# Mutating a minibinder against a DUF1893 domain-containing protein

A lone tryptophan, set in a loop, is the most distinctive residue of this site on a DUF1893 domain-containing protein from Bacteroidales. The binder was a 70-residue miniprotein. All structures and binding outcomes here were predicted by a model, and none was measured.

Target sequence: MKEELQDLIDLLHERKCSCVLRNGEIYTFERRGVEDLYALLREQSGLLLGADVADKVVGKGAAALMVLGRVRRVYADVLSEPAYGLLFQTGISVSYGRLVSAIRNRAGNGWCPVETLCRDKETAEECLPLIAGFVERLRI

Starting binder sequence: MHTEEQLERNLKMFAKRIKEYFEEIIRYAKQENLSEEDKEEKDYAIQSFILLSGIYAAHKKMLKEIKKEQ

Here is the predicted structure of the unmutated complex.
């Protein structure tokens, strides 16, 4: 029997976490946005390689980091169309609860900052420096 | 990996989104003197229409291949 993605989805919904990652072991992350994925790619990319991921909200920035980390499978409760496109064109298996045109900010009156930053980029590689700059500015 | 059920669900969703973008493009095409913001929204709708249409076609091909093997 193969490891089921549904087990990660169940865990995502049962715990106070925004992301569940399985690569041998199961890891959970609580931060919203791209911070945890960026840290993993930067410092522990081996955990992303071939991983299964269940995440509450996946926009283009998160998708780019998953592409660069060479994740195997992704489920998102909410997935943006640009994120789907990036994951699909790279061959990562993707499923979702809801597909939306773009990830909104918390006020709901515009796009989230990372979705805006990555809007016009065609590849994950092009998104990375923008994501890095965004995350580094949050540390101030 | 997509099951037949997943492909059919996705096709329905993509068809809905494609139609919505098409209608948006038509609405802008009927207007004269679009603002710069409206031009950007129109361009985004065109890009989204093209993206989803490509994904839709790929899903149709996948579904067709699965059904041929049944």
């Amino acid at each position: 029997m193969k490891e089921e993605l549904q087990d990660l989805i169940d865990l995502l919904h049962e715990r106070k976490c925004s992301c569940v990652l399985r690569n041998g072991e199961i890891y959970t992350f609580e931060r919203r946005g791209v911070e945890d994925l960026y840290a993993l790619l930067r410092e522990q990319s081996g955990l992303l390689l071939g991983a299964d991921v269940a995440d509450k909200v996946v926009g283009k920035g998160a998708a780019a980091l998953m592409v660069l980390g060479r994740v195997r499978r992704v489920y998102a409760d909410v997935l943006s169309e640009p994120a789907y496109g990036l994951l699909f064109q790279t061959g990562i298996s993707v499923s979702y609860g809801r597909l939306v045109s773009a990830i909104r900010n918390r006020a709901g009156n515009g796009w989230c900052p990372v979705e805006t930053l990555c809007r016009d980029k065609e590849t994950a590689e092009e998104c990375l420096p923008l994501i890095a700059g965004f995350v580094e500015r949050l540390r101030i | 990996m997509h099951t037949e059920e997943q492909l059919e669900r996705n096709l329905k969703m993509f068809a809905k989104r494609i139609k919505e973008y098409f209608e948006e493009i038509i609405r802008y095409a009927k207007q004269e003197n679009l603002s710069e913001e409206d031009k950007e929204e129109k361009d985004y709708a065109i890009q989204s229409f093209i993206l989803l249409s490509g994904i839709y076609a790929a899903h149709k091909k996948m579904l067709k291949e699965i059904k041929k093997e049944q």

1. By the model's reckoning, the variant with Asn10Leu and Arg17Lys was a weaker binder than the starting design, and it was dropped. These first-helix mutations replaced an amide with a hydrocarbon and a guanidinium with an amine. Neither design could be placed reliably on the target, so contacts offered no explanation.

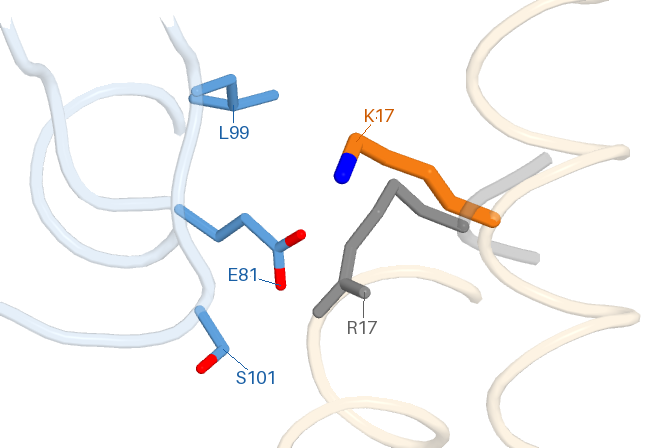
Arg17Lys is shown with target Glu81, Leu99 and Ser101, with the old side chain gray, the new one orange and target residues blue. These views use one predicted model apiece and draw its polar contacts as dashes; some don't hold up in repeat predictions, and the text doesn't count them.

2. Carrying Tyr21Phe and Tyr44Phe, the modelled complex appeared less stable, and the starting design stayed. Each helix lost a hydroxyl while keeping an aromatic ring. The binder's placement remained uncertain, as did the reason for the decline.

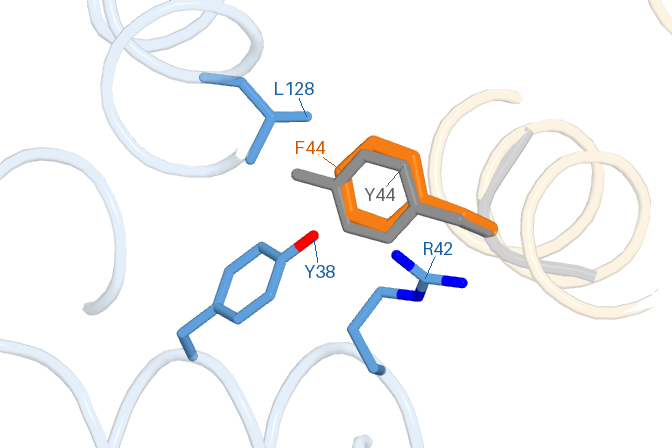
Tyr44Phe is shown with target Tyr38, Arg42 and Leu128, with the old binder laid onto the new pose.

3. Tyr44His and His59Asn together were predicted to make the binder far more potent, and both were kept. A well-defined complex emerged. On the second helix, His44 lay against target Trp111 and hydrogen-bonded to target Arg119, while Asn59 hydrogen-bonded to target Tyr84 and touched target Phe88. These distant footholds may have fixed the helix in place, though neither could be credited alone.

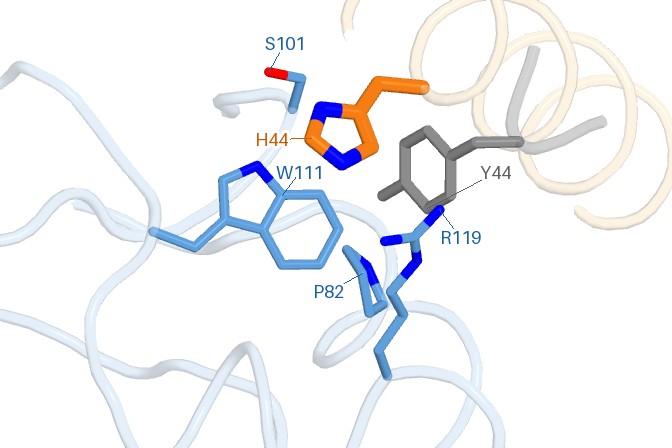
Tyr44His is shown with target Pro82, Ser101, Trp111 and Arg119.

4. In the prediction, Gln47Met with Ile55Lys severely compromised binding, and the pair was rejected. On the second helix, Gln47 had hydrogen-bonded to target Arg119, and Ile55 had rested on target Tyr84 and Gly85. The variant had no reliable placement. Glycine leaves room for a close hydrophobic approach, where burying a lysine charge would plausibly be costly.

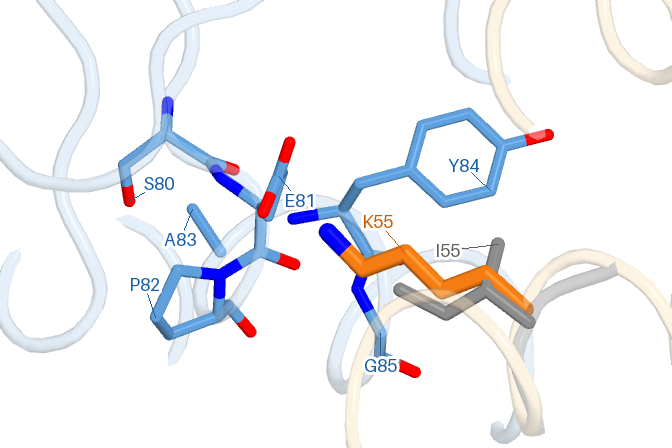
Ile55Lys is shown with target Ser80 through Gly85, with the variant laid onto the earlier design's pose.

5. The model judged the Leu7Val variant a far weaker binder than the best design so far, so leucine stayed. Leu7 had reached from the first helix to target Phe88, and with valine the docking became uncertain. Valine is shorter and less suited to helices, and either property could have been responsible.

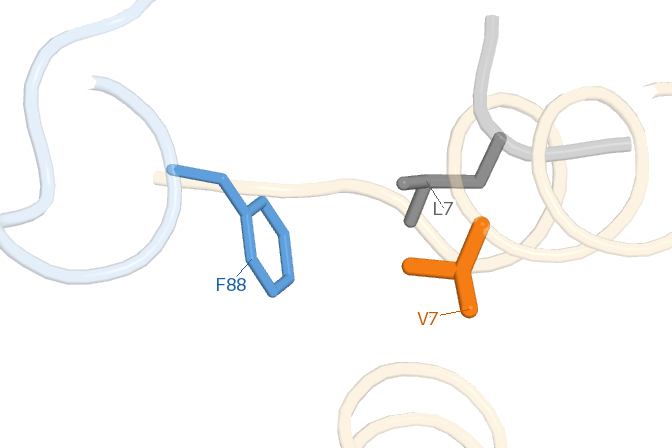
Leu7Val is shown with target Phe88.

6. With Asn10Asp, the computed complex appeared more stable, and this variant became the best design so far. Asn10 had hydrogen-bonded to target Tyr84 and Tyr96, whereas Asp10 bonded to and pressed against the latter. A carboxylate is a strong acceptor for a tyrosine hydroxyl, which may have outweighed the lost bond.

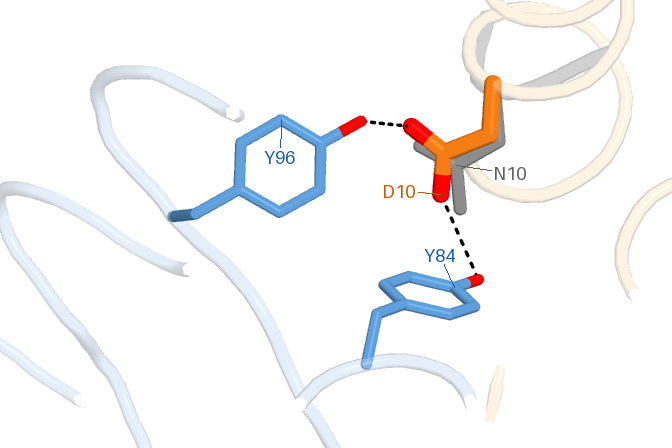
Asn10Asp is shown with target Tyr84 and Tyr96.

7. Asn59Val was predicted to leave the binder about equally potent and was not adopted. Valine traded the hydrogen bond to target Tyr84 for nonpolar contact and still touched target Phe88. Asp10 gained contact with target Tyr84, while Leu7 and Ala58 lost target Phe88, so gains and losses may have cancelled.

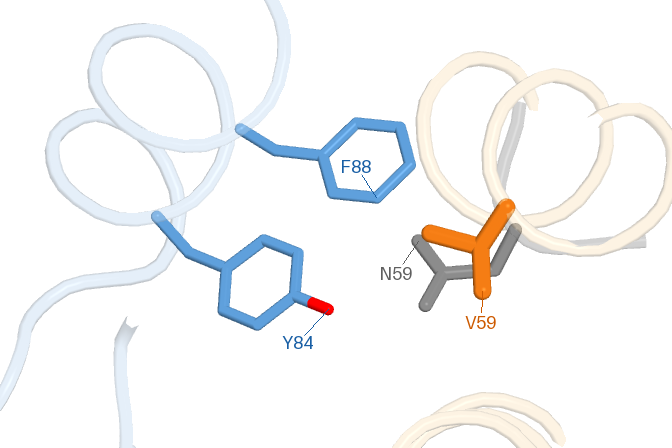
Asn59Val is shown with target Tyr84 and Phe88.

8. Asp10Ser with Tyr21Arg sharply reduced predicted binding, and both were discarded. Asp10 had hydrogen-bonded to target Tyr96, and Tyr21 to target Glu81, but the variant could not be placed with confidence. Serine may have been too short, or arginine a poor substitute for the ring despite the acid nearby.

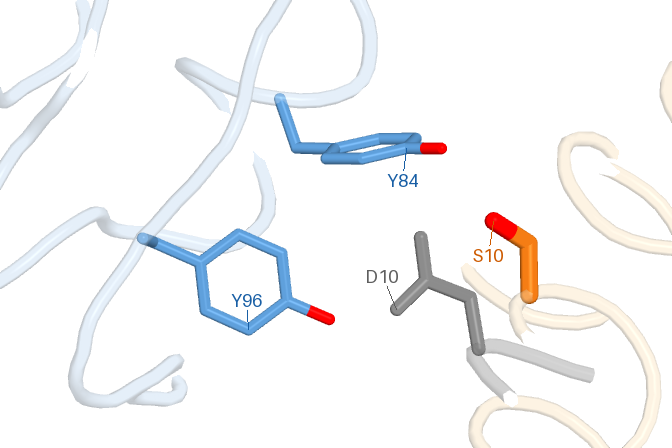
Asp10Ser is shown with target Tyr84 and Tyr96.

9. By the model's estimate, the Met1Thr variant was a weaker binder, so methionine stayed. In the binder's terminal loop, both side chains only grazed target Ser93, leaving the decline unexplained.

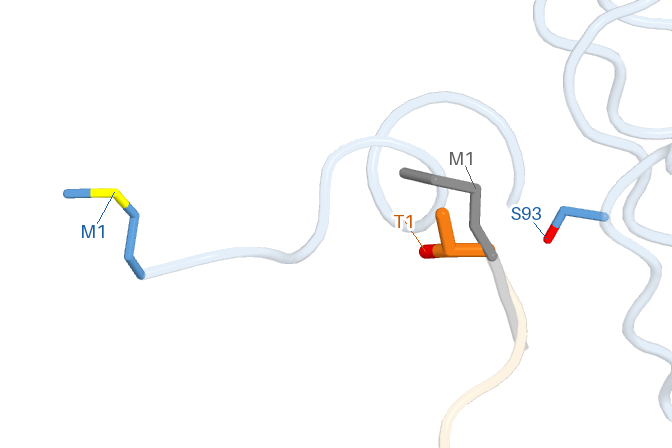
The binder's Met1Thr is shown with the target's Met1 and Ser93.

10. Carrying His44Tyr and Gln47Asp, the modelled complex appeared far less stable, and neither was kept. Tyr44 hydrogen-bonded to the backbone of target Ser101, giving up histidine's contacts with target Trp111 and Arg119. Asp47 replaced glutamine's hydrogen bond to that arginine with a salt bridge, and Gln6 gained a bond to the backbone of target Val94. These polar gains apparently could not repay the lost contacts or the cost of stripping water from a new charge.

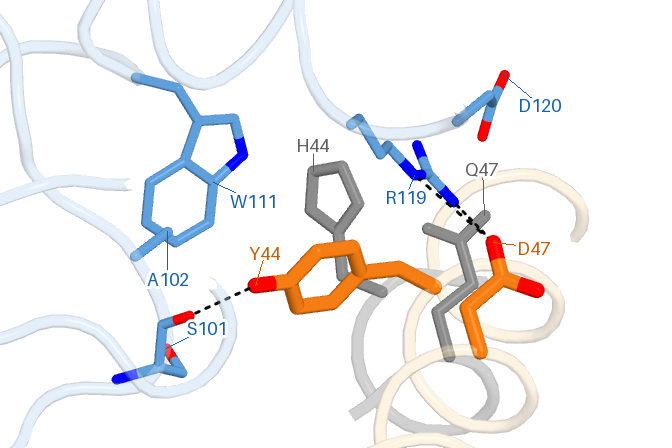
His44Tyr and Gln47Asp are shown with target Ser101, Trp111 and Arg119.

11. Asp10Phe and Ala58Asp were predicted to render the binder far less potent and were rejected. Asp10 had bonded to target Tyr96, and Ala58, on the second helix, had touched target Phe88. No dependable arrangement remained. Removing a hydrogen-bond acceptor or putting a charge beside a nonpolar ring could each have hurt.

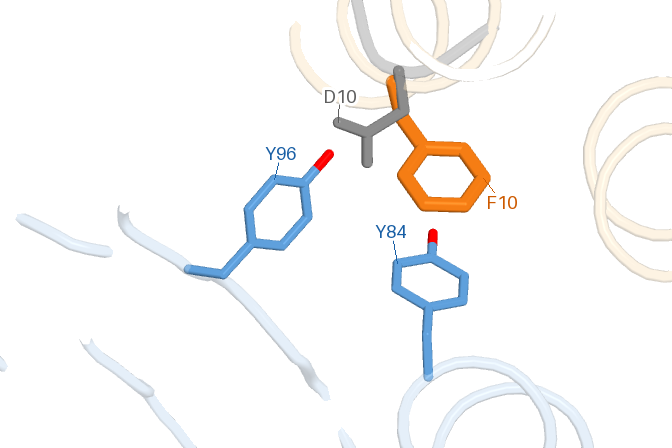
Asp10Phe is shown with target Tyr84 and Tyr96, with the variant laid onto the earlier design's pose.

12. In the model, Met1Phe with Arg17Lys appeared to compromise binding, so the pair was dropped. Phe1 made fuller contact with target Ser93. Lys17 preserved the salt bridge to target Glu81 and contact with target Leu99, but lost the hydrogen bond to that leucine's backbone. Arginine's branched head can serve several partners at once, which may have mattered here.

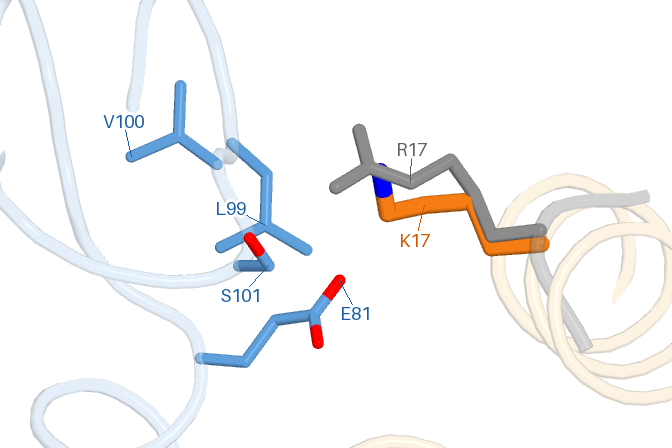
Arg17Lys is shown with target Glu81, Leu99, Val100 and Ser101.

13. The variant with Gln47Ser and Asn59Val was computed to be a stronger binder and became the best design so far. Ser47 gave up glutamine's hold on target Arg119, while Val59 lay against target Tyr84 and Phe88 without asparagine's hydrogen bond. His2, Asp10 and Arg17 gained contacts with target Gly91, Tyr84 and Val100, respectively, while Leu7 and Met13 lost contacts. Because Asn59Val alone had been neutral, the gain probably came from Ser47 or the combination, perhaps by letting the binder resettle.

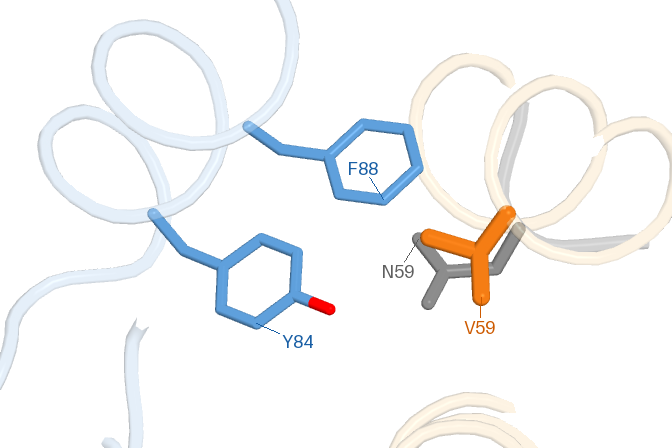
Asn59Val is shown with target Tyr84 and Phe88.

14. With Arg9Lys and Leu52Phe, the predicted complex appeared far less stable and lost its defined arrangement, so both were rejected. Arg9, on the first helix, had no lasting target contact, whereas Leu52, on the second, had leaned on target Glu81. Crowding by the larger ring seemed the likelier cause, although it was not tested alone.

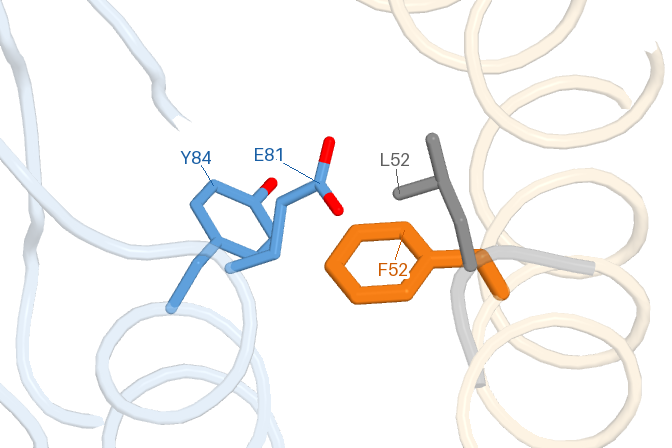
Leu52Phe is shown with target Glu81 and Tyr84.

15. His44Ser and Ala58Lys left predicted potency about the same and were not carried forward. Ser44 lost histidine's contact with target Trp111, and His2 lost target Gly91. Lys58 brushed target Phe88, as alanine had, and also target Gln89. Histidine may therefore have contributed little at this stage, unless lysine compensated.

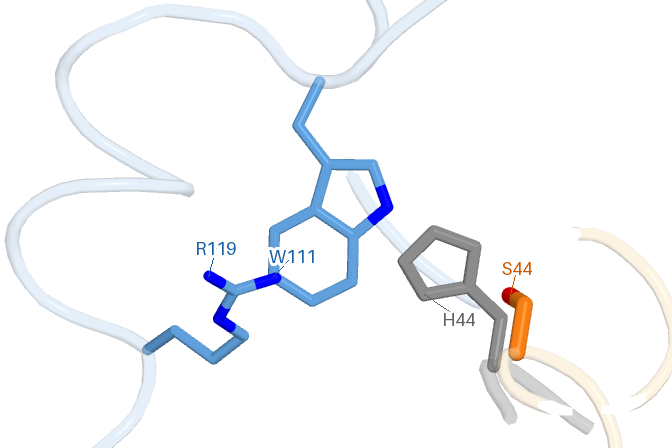
His44Ser is shown with target Trp111 and Arg119.

16. According to the model, Thr3Arg with His44Phe appeared to boost binding, and both were kept. Position 3, on the first helix, had no persistent target contact before or after. Where His44 had touched only target Trp111, Phe44 also met target Ser101, Ala102 and Arg119. Ser47 and Ser48 gained hydrogen bonds to that arginine, while His2 left target Phe88 and Gly91. The ring's broader fit plausibly helped, though Arg3 may have contributed.

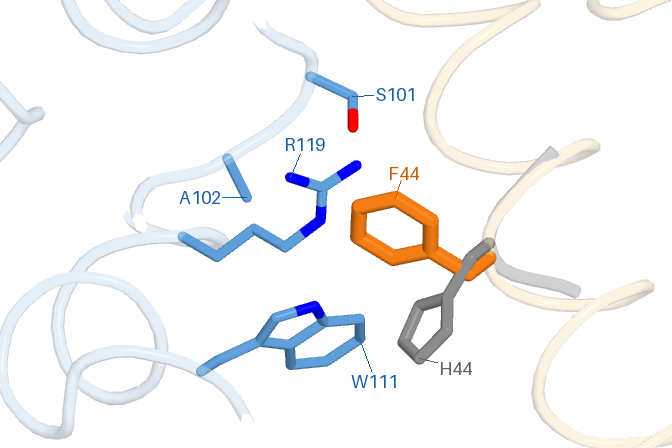
His44Phe is shown with target Ser101, Ala102, Trp111 and Arg119.

Variant 16 was the best design overall. It differed from the start by Thr3Arg, Asn10Asp, Tyr44Phe, Gln47Ser and His59Val, and it was predicted to bind far better, through a confidently modelled interface.

Final binder sequence: MHREEQLERDLKMFAKRIKEYFEEIIRYAKQENLSEEDKEEKDFAISSFILLSGIYAAVKKMLKEIKKEQ

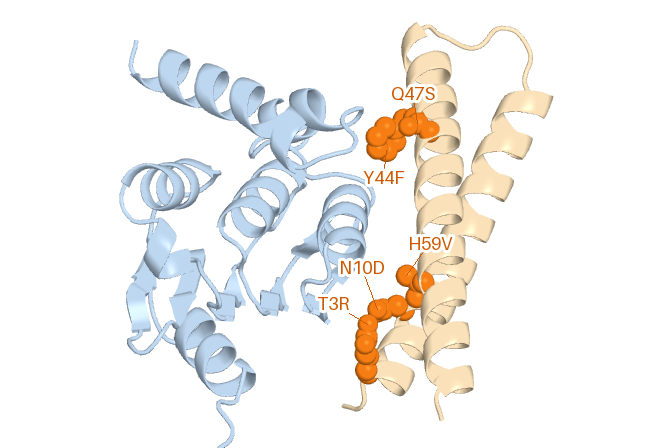
The whole final complex is shown with the target pale blue, the binder pale orange and side chains that differ from the start as orange spheres.

On the binder's first helix, the predictions favored specific polar partners: aspartate at 10 for target Tyr84 and Tyr96, arginine at 17 for target Glu81 and the Leu99 backbone, and tyrosine at 21 for the same glutamate. Between them, Phe14 covered target Tyr84 and Leu99. On the second helix, they favored a nonpolar face of Leu51, Leu52, Ile55, Ala58, Val59 and Met62 along the target helix from Glu81 to Phe88. Small hydroxyl side chains at 47 and 48 suited target Arg119. Phenylalanine at 44 suited the patch around target Trp111 in the final design, although it had not rescued the starting one when paired with Tyr21Phe.

The predictions disfavored valine at 7 and threonine at 1, each tested alone. Less certainly, since the evidence came from paired mutations, they argued against losing the acid at 10, replacing Arg17 or Tyr21, adding bulk at 52, and placing lysine at 55 or aspartate at 47 or 58.